Here is our target, the DsbD N-terminal domain-containing protein-disulfide reductase from Burkholderia: MEDRKLARRALLTWLAASCVLAVLPNARAESELLSPEEAFRVSARLVNAKTVELDYIIAPGYHLYRGRLAFVTDNAAVRVISVSVPPPESAFDAALGERTEFYAGRVTVRVILSGPNVPVRLTARGQGCAVGRVCYPPFSRTFYVPSMKGAKG

And here is our starting point, an 83-residue minibinder: QEDGSYNEDDFNLEEDEKKWWKSLTPEQRKEWKKLLKRQFKKYMKRHPDNEKAKEYFEEFEDAMENDGNFYEVYSKLRKLASQ

The site runs along the target's 133–140 stretch, taking in R68, V72 and R125 on one side and the 32–35 loop on the other. Our binder faces it mainly with its first two helices. All the structures and binding outcomes here are computed, and none has been measured. Each candidate is built on the best design so far, the incumbent, and compared with it. Residues are the binder's unless I call them the target's.

We begin with Y6Q/L35R/Y74F. Y6 hydrogen-bonds to target R66 and lies against target L69, F71 and V83. L35, in helix 2, touches target L33, L34 and Y136, while Y74, in helix 4, rests on target P137. For this variant, the interface is predicted to bind far worse, and no reliable pose emerges. A charge among the nonpolar neighbours of position 35 may be costly, but we cannot separate the edits.

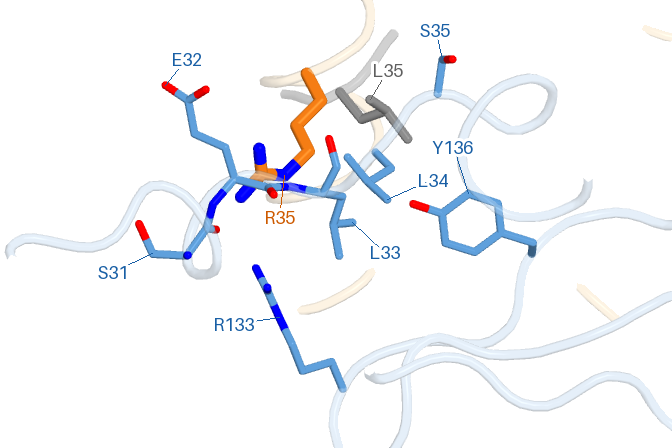
L35R laid onto the earlier pose near target L33, L34 and Y136, with the old side chain gray, the new one orange and target residues blue. The close-ups each come from a single predicted structure, whose polar contacts are dashed; some don't hold up in repeat predictions, and the text doesn't count them.

Next is D3S/E8K/E31R. D3 grazes target S82 and V83, E8 lies against target V72, and E31 forms a salt bridge with target R133. This variant is predicted to show weaker binding than the incumbent. K8 moves to target A70, R31 only brushes target R133, and L24 leaves target V134. Replacing an attractive charge pair with two arginines is a plausible cause.

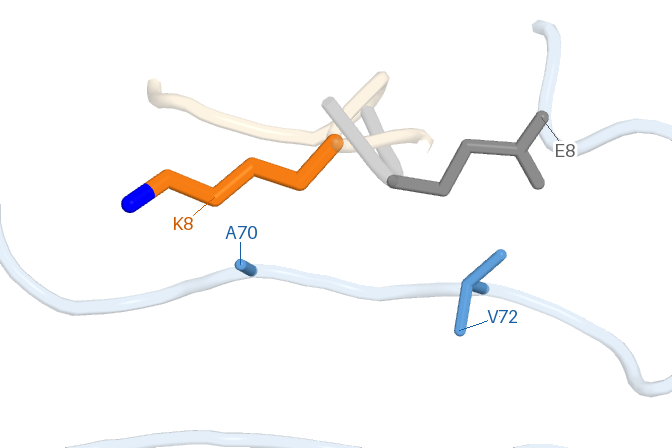
E8K with target A70 and V72.

Now take D10E/F11G/Q28R/R38V. D10 has no lasting contact, and F11 leans on target R125. Q28 touches target V134 and hydrogen-bonds to the backbone of target R133; R38 does likewise with target E32 and the backbone of L33. Following these edits, the complex is predicted to show greatly impaired binding. R28 keeps its hydrogen bond, but G11 hardly reaches the target, V38 disengages, and the pose shifts. Shortening those two side chains probably removes useful support.

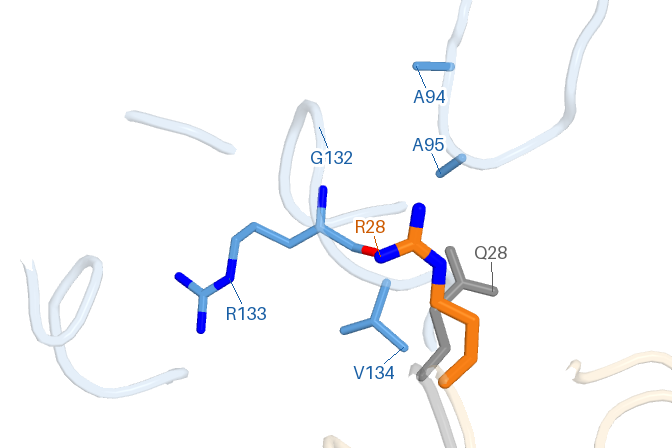
Q28R beside target R133 and V134.

L24I/E31R/R38E/Y74F alters the leucine on target V134, the charged residues facing target R133 and E32, and the tyrosine on target P137. In the model, it appears to impair binding severely. The binder shifts, I24, E38 and F74 lose their partners, and R31 sits close to target R133. Both charge reversals put like charges where opposite ones were, which likely contributes.

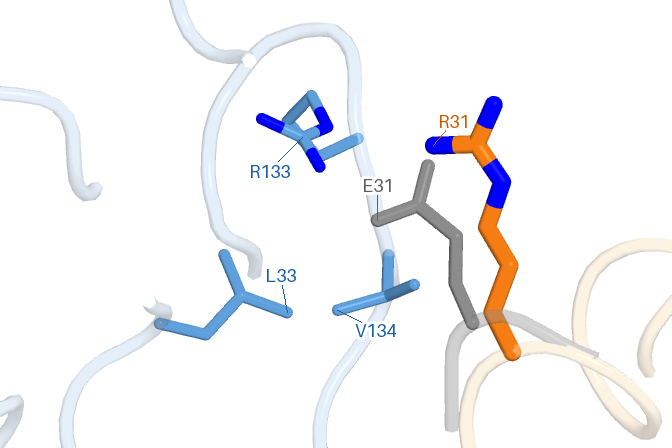
E31R near target L33, R133 and V134.

Then comes L13E/E31D/L35I/R38I. L13 rests on target P138, and the other three line helix 2, facing target R133, Y136 and the 32–34 segment. Here the interface is expected to bind worse. E13 finds a hydrogen bond to target S140 and D31 keeps the salt bridge, but I35 retains only target L33 and I38 has no steady partner. Preserving the charge pair seems insufficient when the surrounding packing thins.

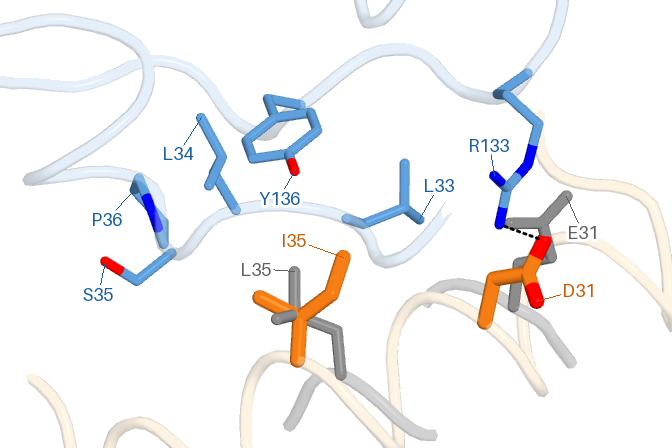
L35I and E31D with target L33, L34, R133 and Y136.

In E2M/Q28N/E31M, we change two residues that bond to target R133, along with E2, which pairs with target R66 and the backbone of target V85. The variant is expected to show weaker binding than the incumbent. In a shifted pose, M2 lies along target residues 82–84, M31 touches target L33, R133 and V134, and N28 keeps only target V134. The added nonpolar contact apparently does not repay the lost polar bonds.

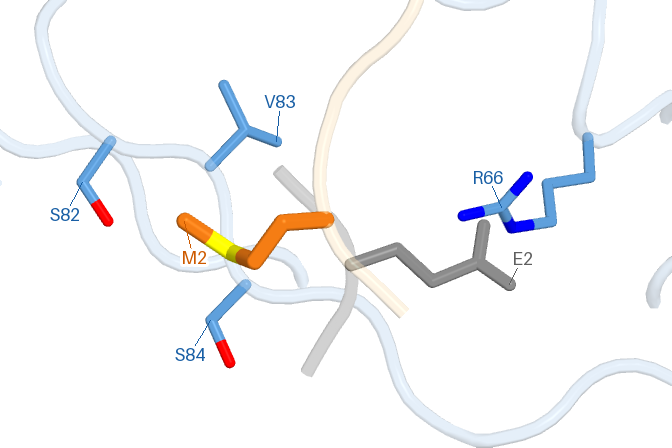
E2M near target R66 and residues 82–84, with the old binder laid onto the new pose.

Consider Q1S/F11E/Q28W. Q1 skims target S84 and V85, F11 leans on target R125, and Q28 bonds to the backbone of target R133. With these edits, the complex shows greatly impaired binding in the prediction. W28 covers target R133 and V134 without that hydrogen bond, and E11 forms no salt bridge to target R125. Losing the ring and the bond may both matter; a nearby opposite charge does not guarantee pairing.

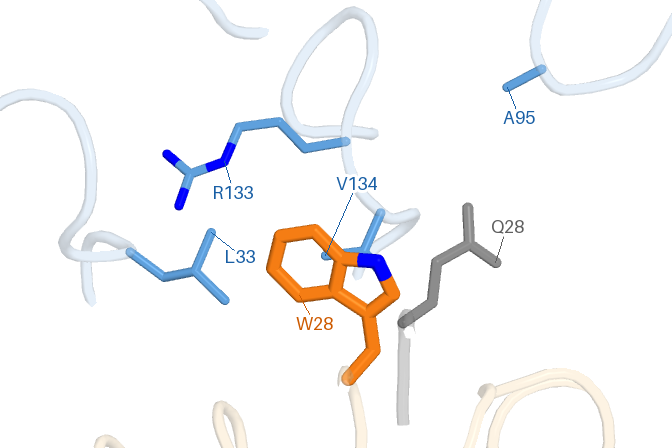
Q28W beside target R133 and V134.

Our next candidate is N7Y/D16F/W20R/Q39S. N7 grazes target A70, D16 pairs with target R68 and R125, and Q39 touches target S35. W20 spreads over target residues 135–138 and hydrogen-bonds to their backbone. These edits appear to weaken predicted binding drastically, leaving no trustworthy pose. Removing an acid and adding an arginine near the target's own arginines seems unfavorable, as does losing the broad indole ring.

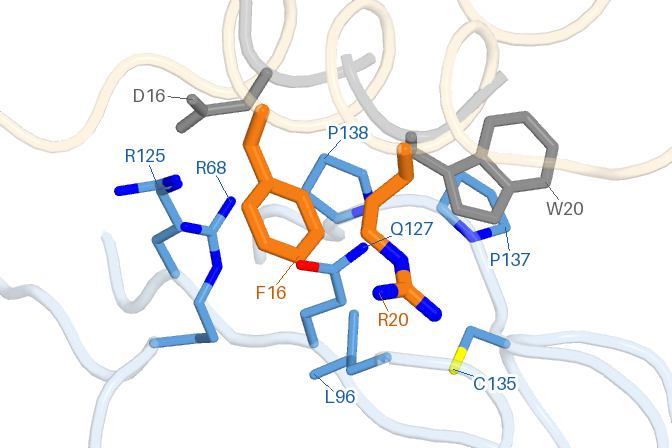
W20R and D16F laid onto the earlier pose near target R68, R125, C135 and P138.

E2D/D3F/E8R concerns the N-terminal end, where E2 bonds to target R66 and V85, D3 grazes target S82 and V83, and E8 touches target V72. This interface is predicted to bind about the same, so the starting design stays. D2 and R8 make only glancing contacts, and F3 has no steady one. That suggests the original contacts contribute little.

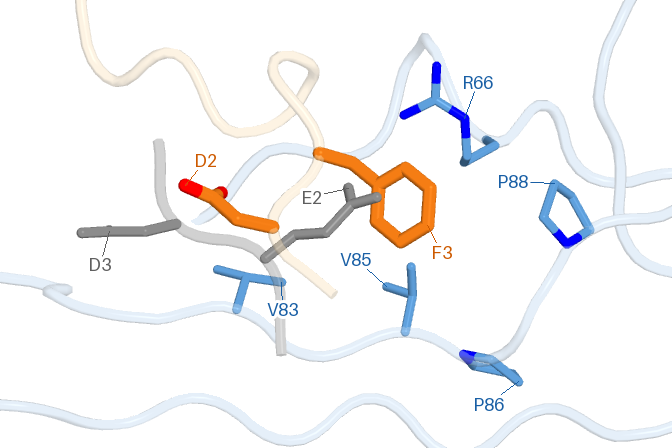
E2D and D3F near target R66, V83 and V85, with the old binder laid onto the new pose.

N12W/L13I/D16E falls within helix 1. N12 has no regular partner, L13 rests on target P138, and D16 pairs with target R68 and R125. The variant is predicted to bind more strongly, and it becomes the incumbent. The pose shifts: W12 lies against target R125, I13 reaches target F139, and E16 keeps target R68 while D9 takes up a salt bridge to target R125. E2 and Y6 release target R66. An aromatic face suits arginine's flat charged group, and giving each arginine its own acid may help, though no edit is isolated.

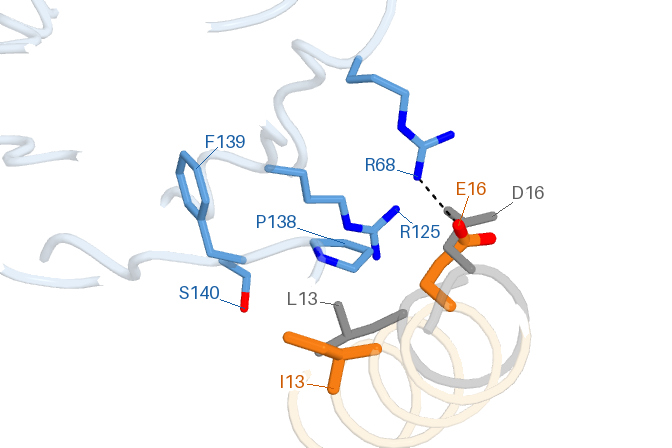
D16E and L13I with target R68, R125, P138 and F139.

On that background we try E16N/W20R/L35V/R38H. E16 pairs with target R68, W20 covers target residues 136–138, L35 touches target L33, L34 and Y136, and R38 now has a salt bridge to target E32. The modelled complex shows severely impaired binding, with no dependable pose. Disturbing both helices' contacts at once is probably too much.

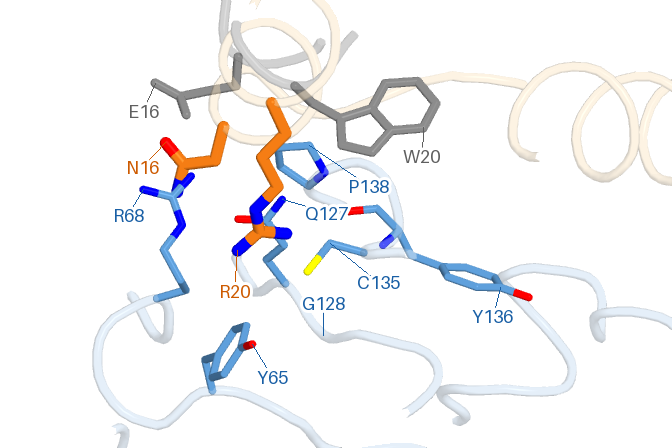
W20R and E16N laid onto the earlier pose near target R68, C135, Y136 and P138.

I13V/W20F/E31D/Q39N shortens the side chains facing target F139, residues 135–138, R133 and S35, respectively. It appears to impair binding greatly in the model, and again no pose is credible. Phenylalanine lacks tryptophan's breadth and its hydrogen-bonding NH, so an aromatic ring alone may not suffice, although the other edits could share the blame.

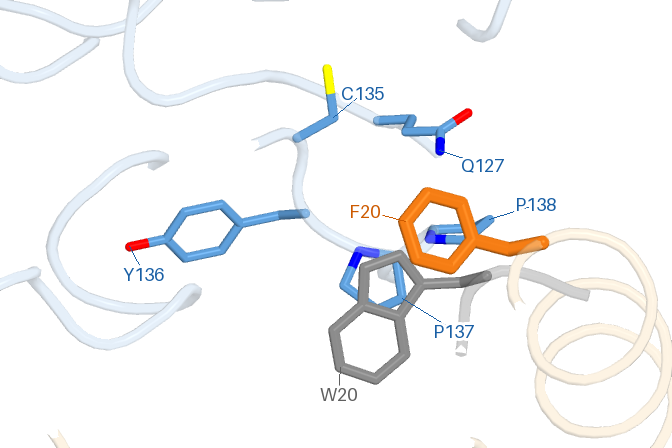
W20F near target C135, Y136, P137 and P138.

Now D9E/W12E/N69E. D9 bonds to target R125 and S140, W12 lies on target R125, and N69, in a loop, has no steady contact. For this candidate, the interface is computed to bind worse. The binder shifts, neither E9 nor E12 forms a salt bridge, and I13 leaves target F139. Perhaps the tryptophan helps hold this end of the helix in position.

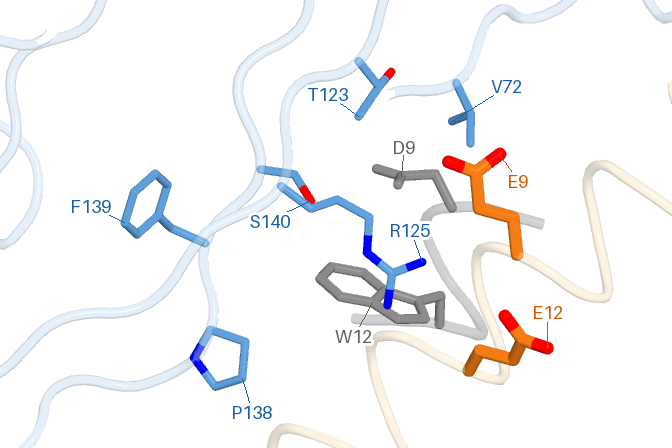
D9E and W12E around target T123, R125 and S140.

With I13V/R38Q/Q39K, we alter the residues on target F139, E32 and L33, and S35. This should give far weaker predicted binding than the incumbent. K39 gains a salt bridge to target E37, but the pose moves, V13 slides to target S140, Q38 scarcely reaches target E32, and D9 loses target R125. The new charge pair seemingly cannot replace those surrendered.

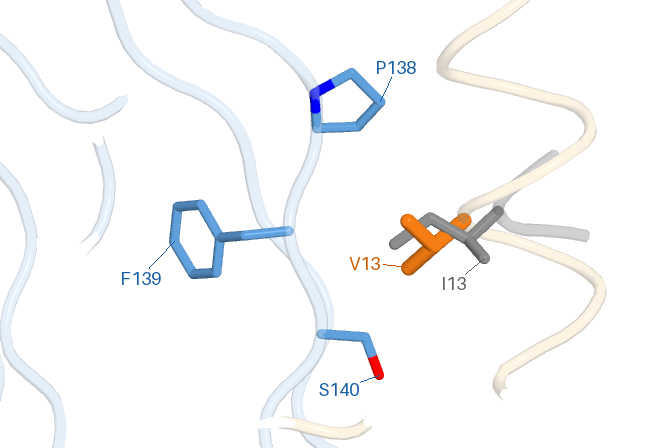
I13V beside target P138, F139 and S140.

Next, E2N/S5A/D9E/W32I. E2 now has no steady partner, S5 touches target D74, D9 bonds to target R125 and S140, and W32, in helix 2, contacts target P36, V134, Y136 and P137. Following these edits, the complex is predicted to show improved binding, and we carry all four forward. E9 keeps both bonds and adds packing against target T123 and S140. N2 and A5 are free, and I32 retains only target V134. Glutamate's reach may help when W12 is present, but the contacts do not explain why shrinking residue 32 is tolerated.

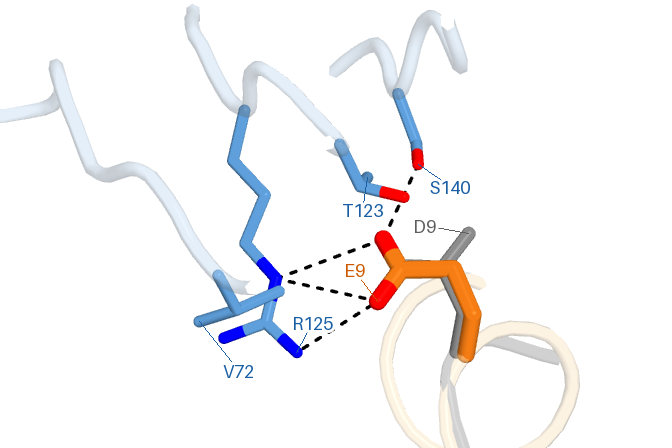
D9E with target T123, R125 and S140.

We turn to W12F/E17A/L24M/L35A. W12 lies on target R125, E17 grazes target P138, L24 grazes target V134 and C135, and L35 touches target L33 and Y136. The edits appear to reduce predicted binding sharply. M24 settles on target V134, but F12 loses its partner, A35 keeps only target L33, and in the shifted pose E9 loses its hydrogen bond. The smaller side chains at 12 and 35 probably leave both helices less supported.

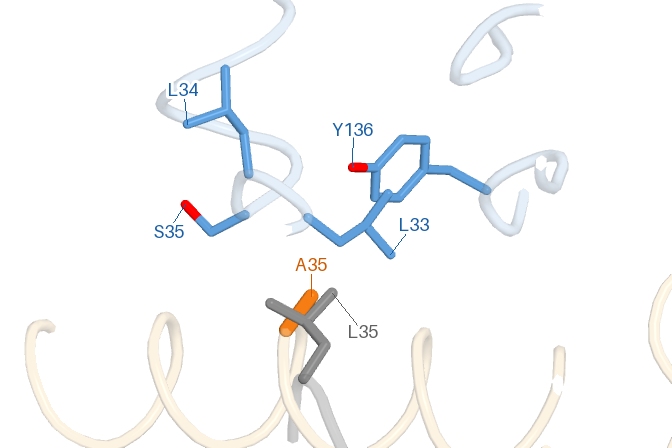
L35A near target L33, L34 and Y136.

Then Q1N/E9D/I13M. Q1 is free, E9 engages target T123, R125 and S140, and I13 rests on target P138 and F139. This interface is expected to bind much as before, so the incumbent stays. D9 keeps only the salt bridge, while M13 extends its packing to target S140. Those changes may offset each other, or glutamate's extra contacts may matter little.

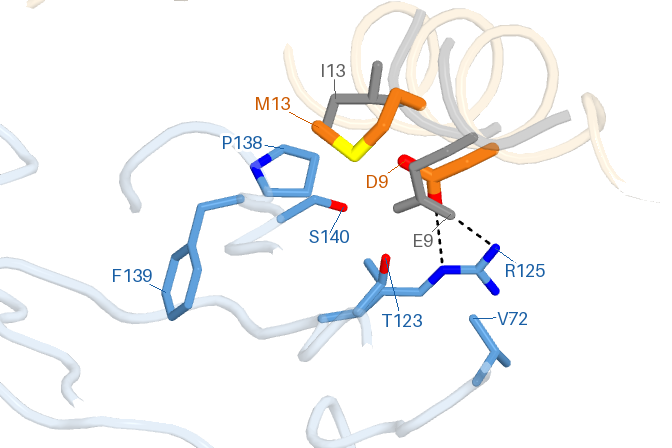
E9D and I13M with target R125, P138, F139 and S140.

In Q39M/Y74M/R78I, Q39 starts against target S35, Y74 against target P137, and R78, also in helix 4, without a partner. The variant is predicted to bind more weakly than the incumbent. M39 adds target P36, and I78 reaches target P137 as M74 lets go. An aromatic ring may suit proline better, though the contacts offer no clear explanation.

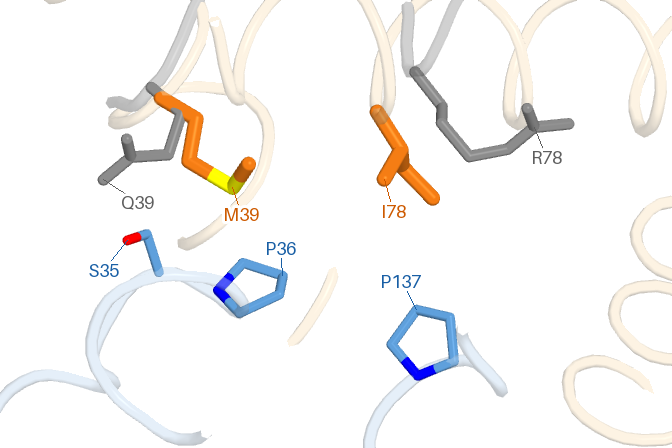
Q39M and R78I with target S35, P36 and P137.

Our best design overall therefore carries E2N/S5A/D9E/N12W/L13I/D16E/W32I. It has a confidently modelled interface and is predicted to bind better than the start.

Its sequence is: QNDGAYNEEDFWIEEEEKKWWKSLTPEQRKEIKKLLKRQFKKYMKRHPDNEKAKEYFEEFEDAMENDGNFYEVYSKLRKLASQ

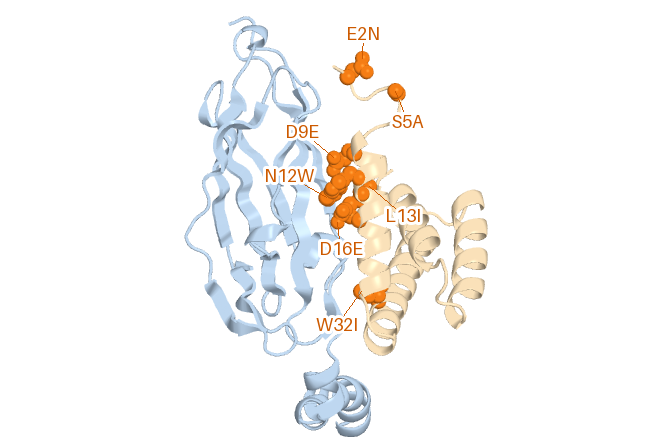
The whole final complex, with the target pale blue, the binder pale orange and side chains that differ from the start as orange spheres.

So what does this target want? Edits always came in groups, so each assignment is an inference. In helix 1, the predictions favor tryptophan at 20, covering target residues 136–138 and bonding to the backbone there; every candidate replacing it lost a reliable pose. They favor acids at 9 and 16 for target R125 and R68, tryptophan at 12 against target R125, and isoleucine or methionine at 13 over target P138 and F139.

In helix 2, they favor glutamine at 28 and glutamate at 31 for target R133, leucine at 35 against target L33 and Y136, and arginine at 38 for target E32 and the backbone of target L33. Q39 on target S35 and, from helix 4, Y74 on target P137 round out the interface. The first few residues look permissive, and isoleucine serves at 32.

The predictions argue against reversing the charges at 31 and 38, shrinking the side chains at 12, 20, 35 or 38, and trading well-placed polar bonds for extra bulk.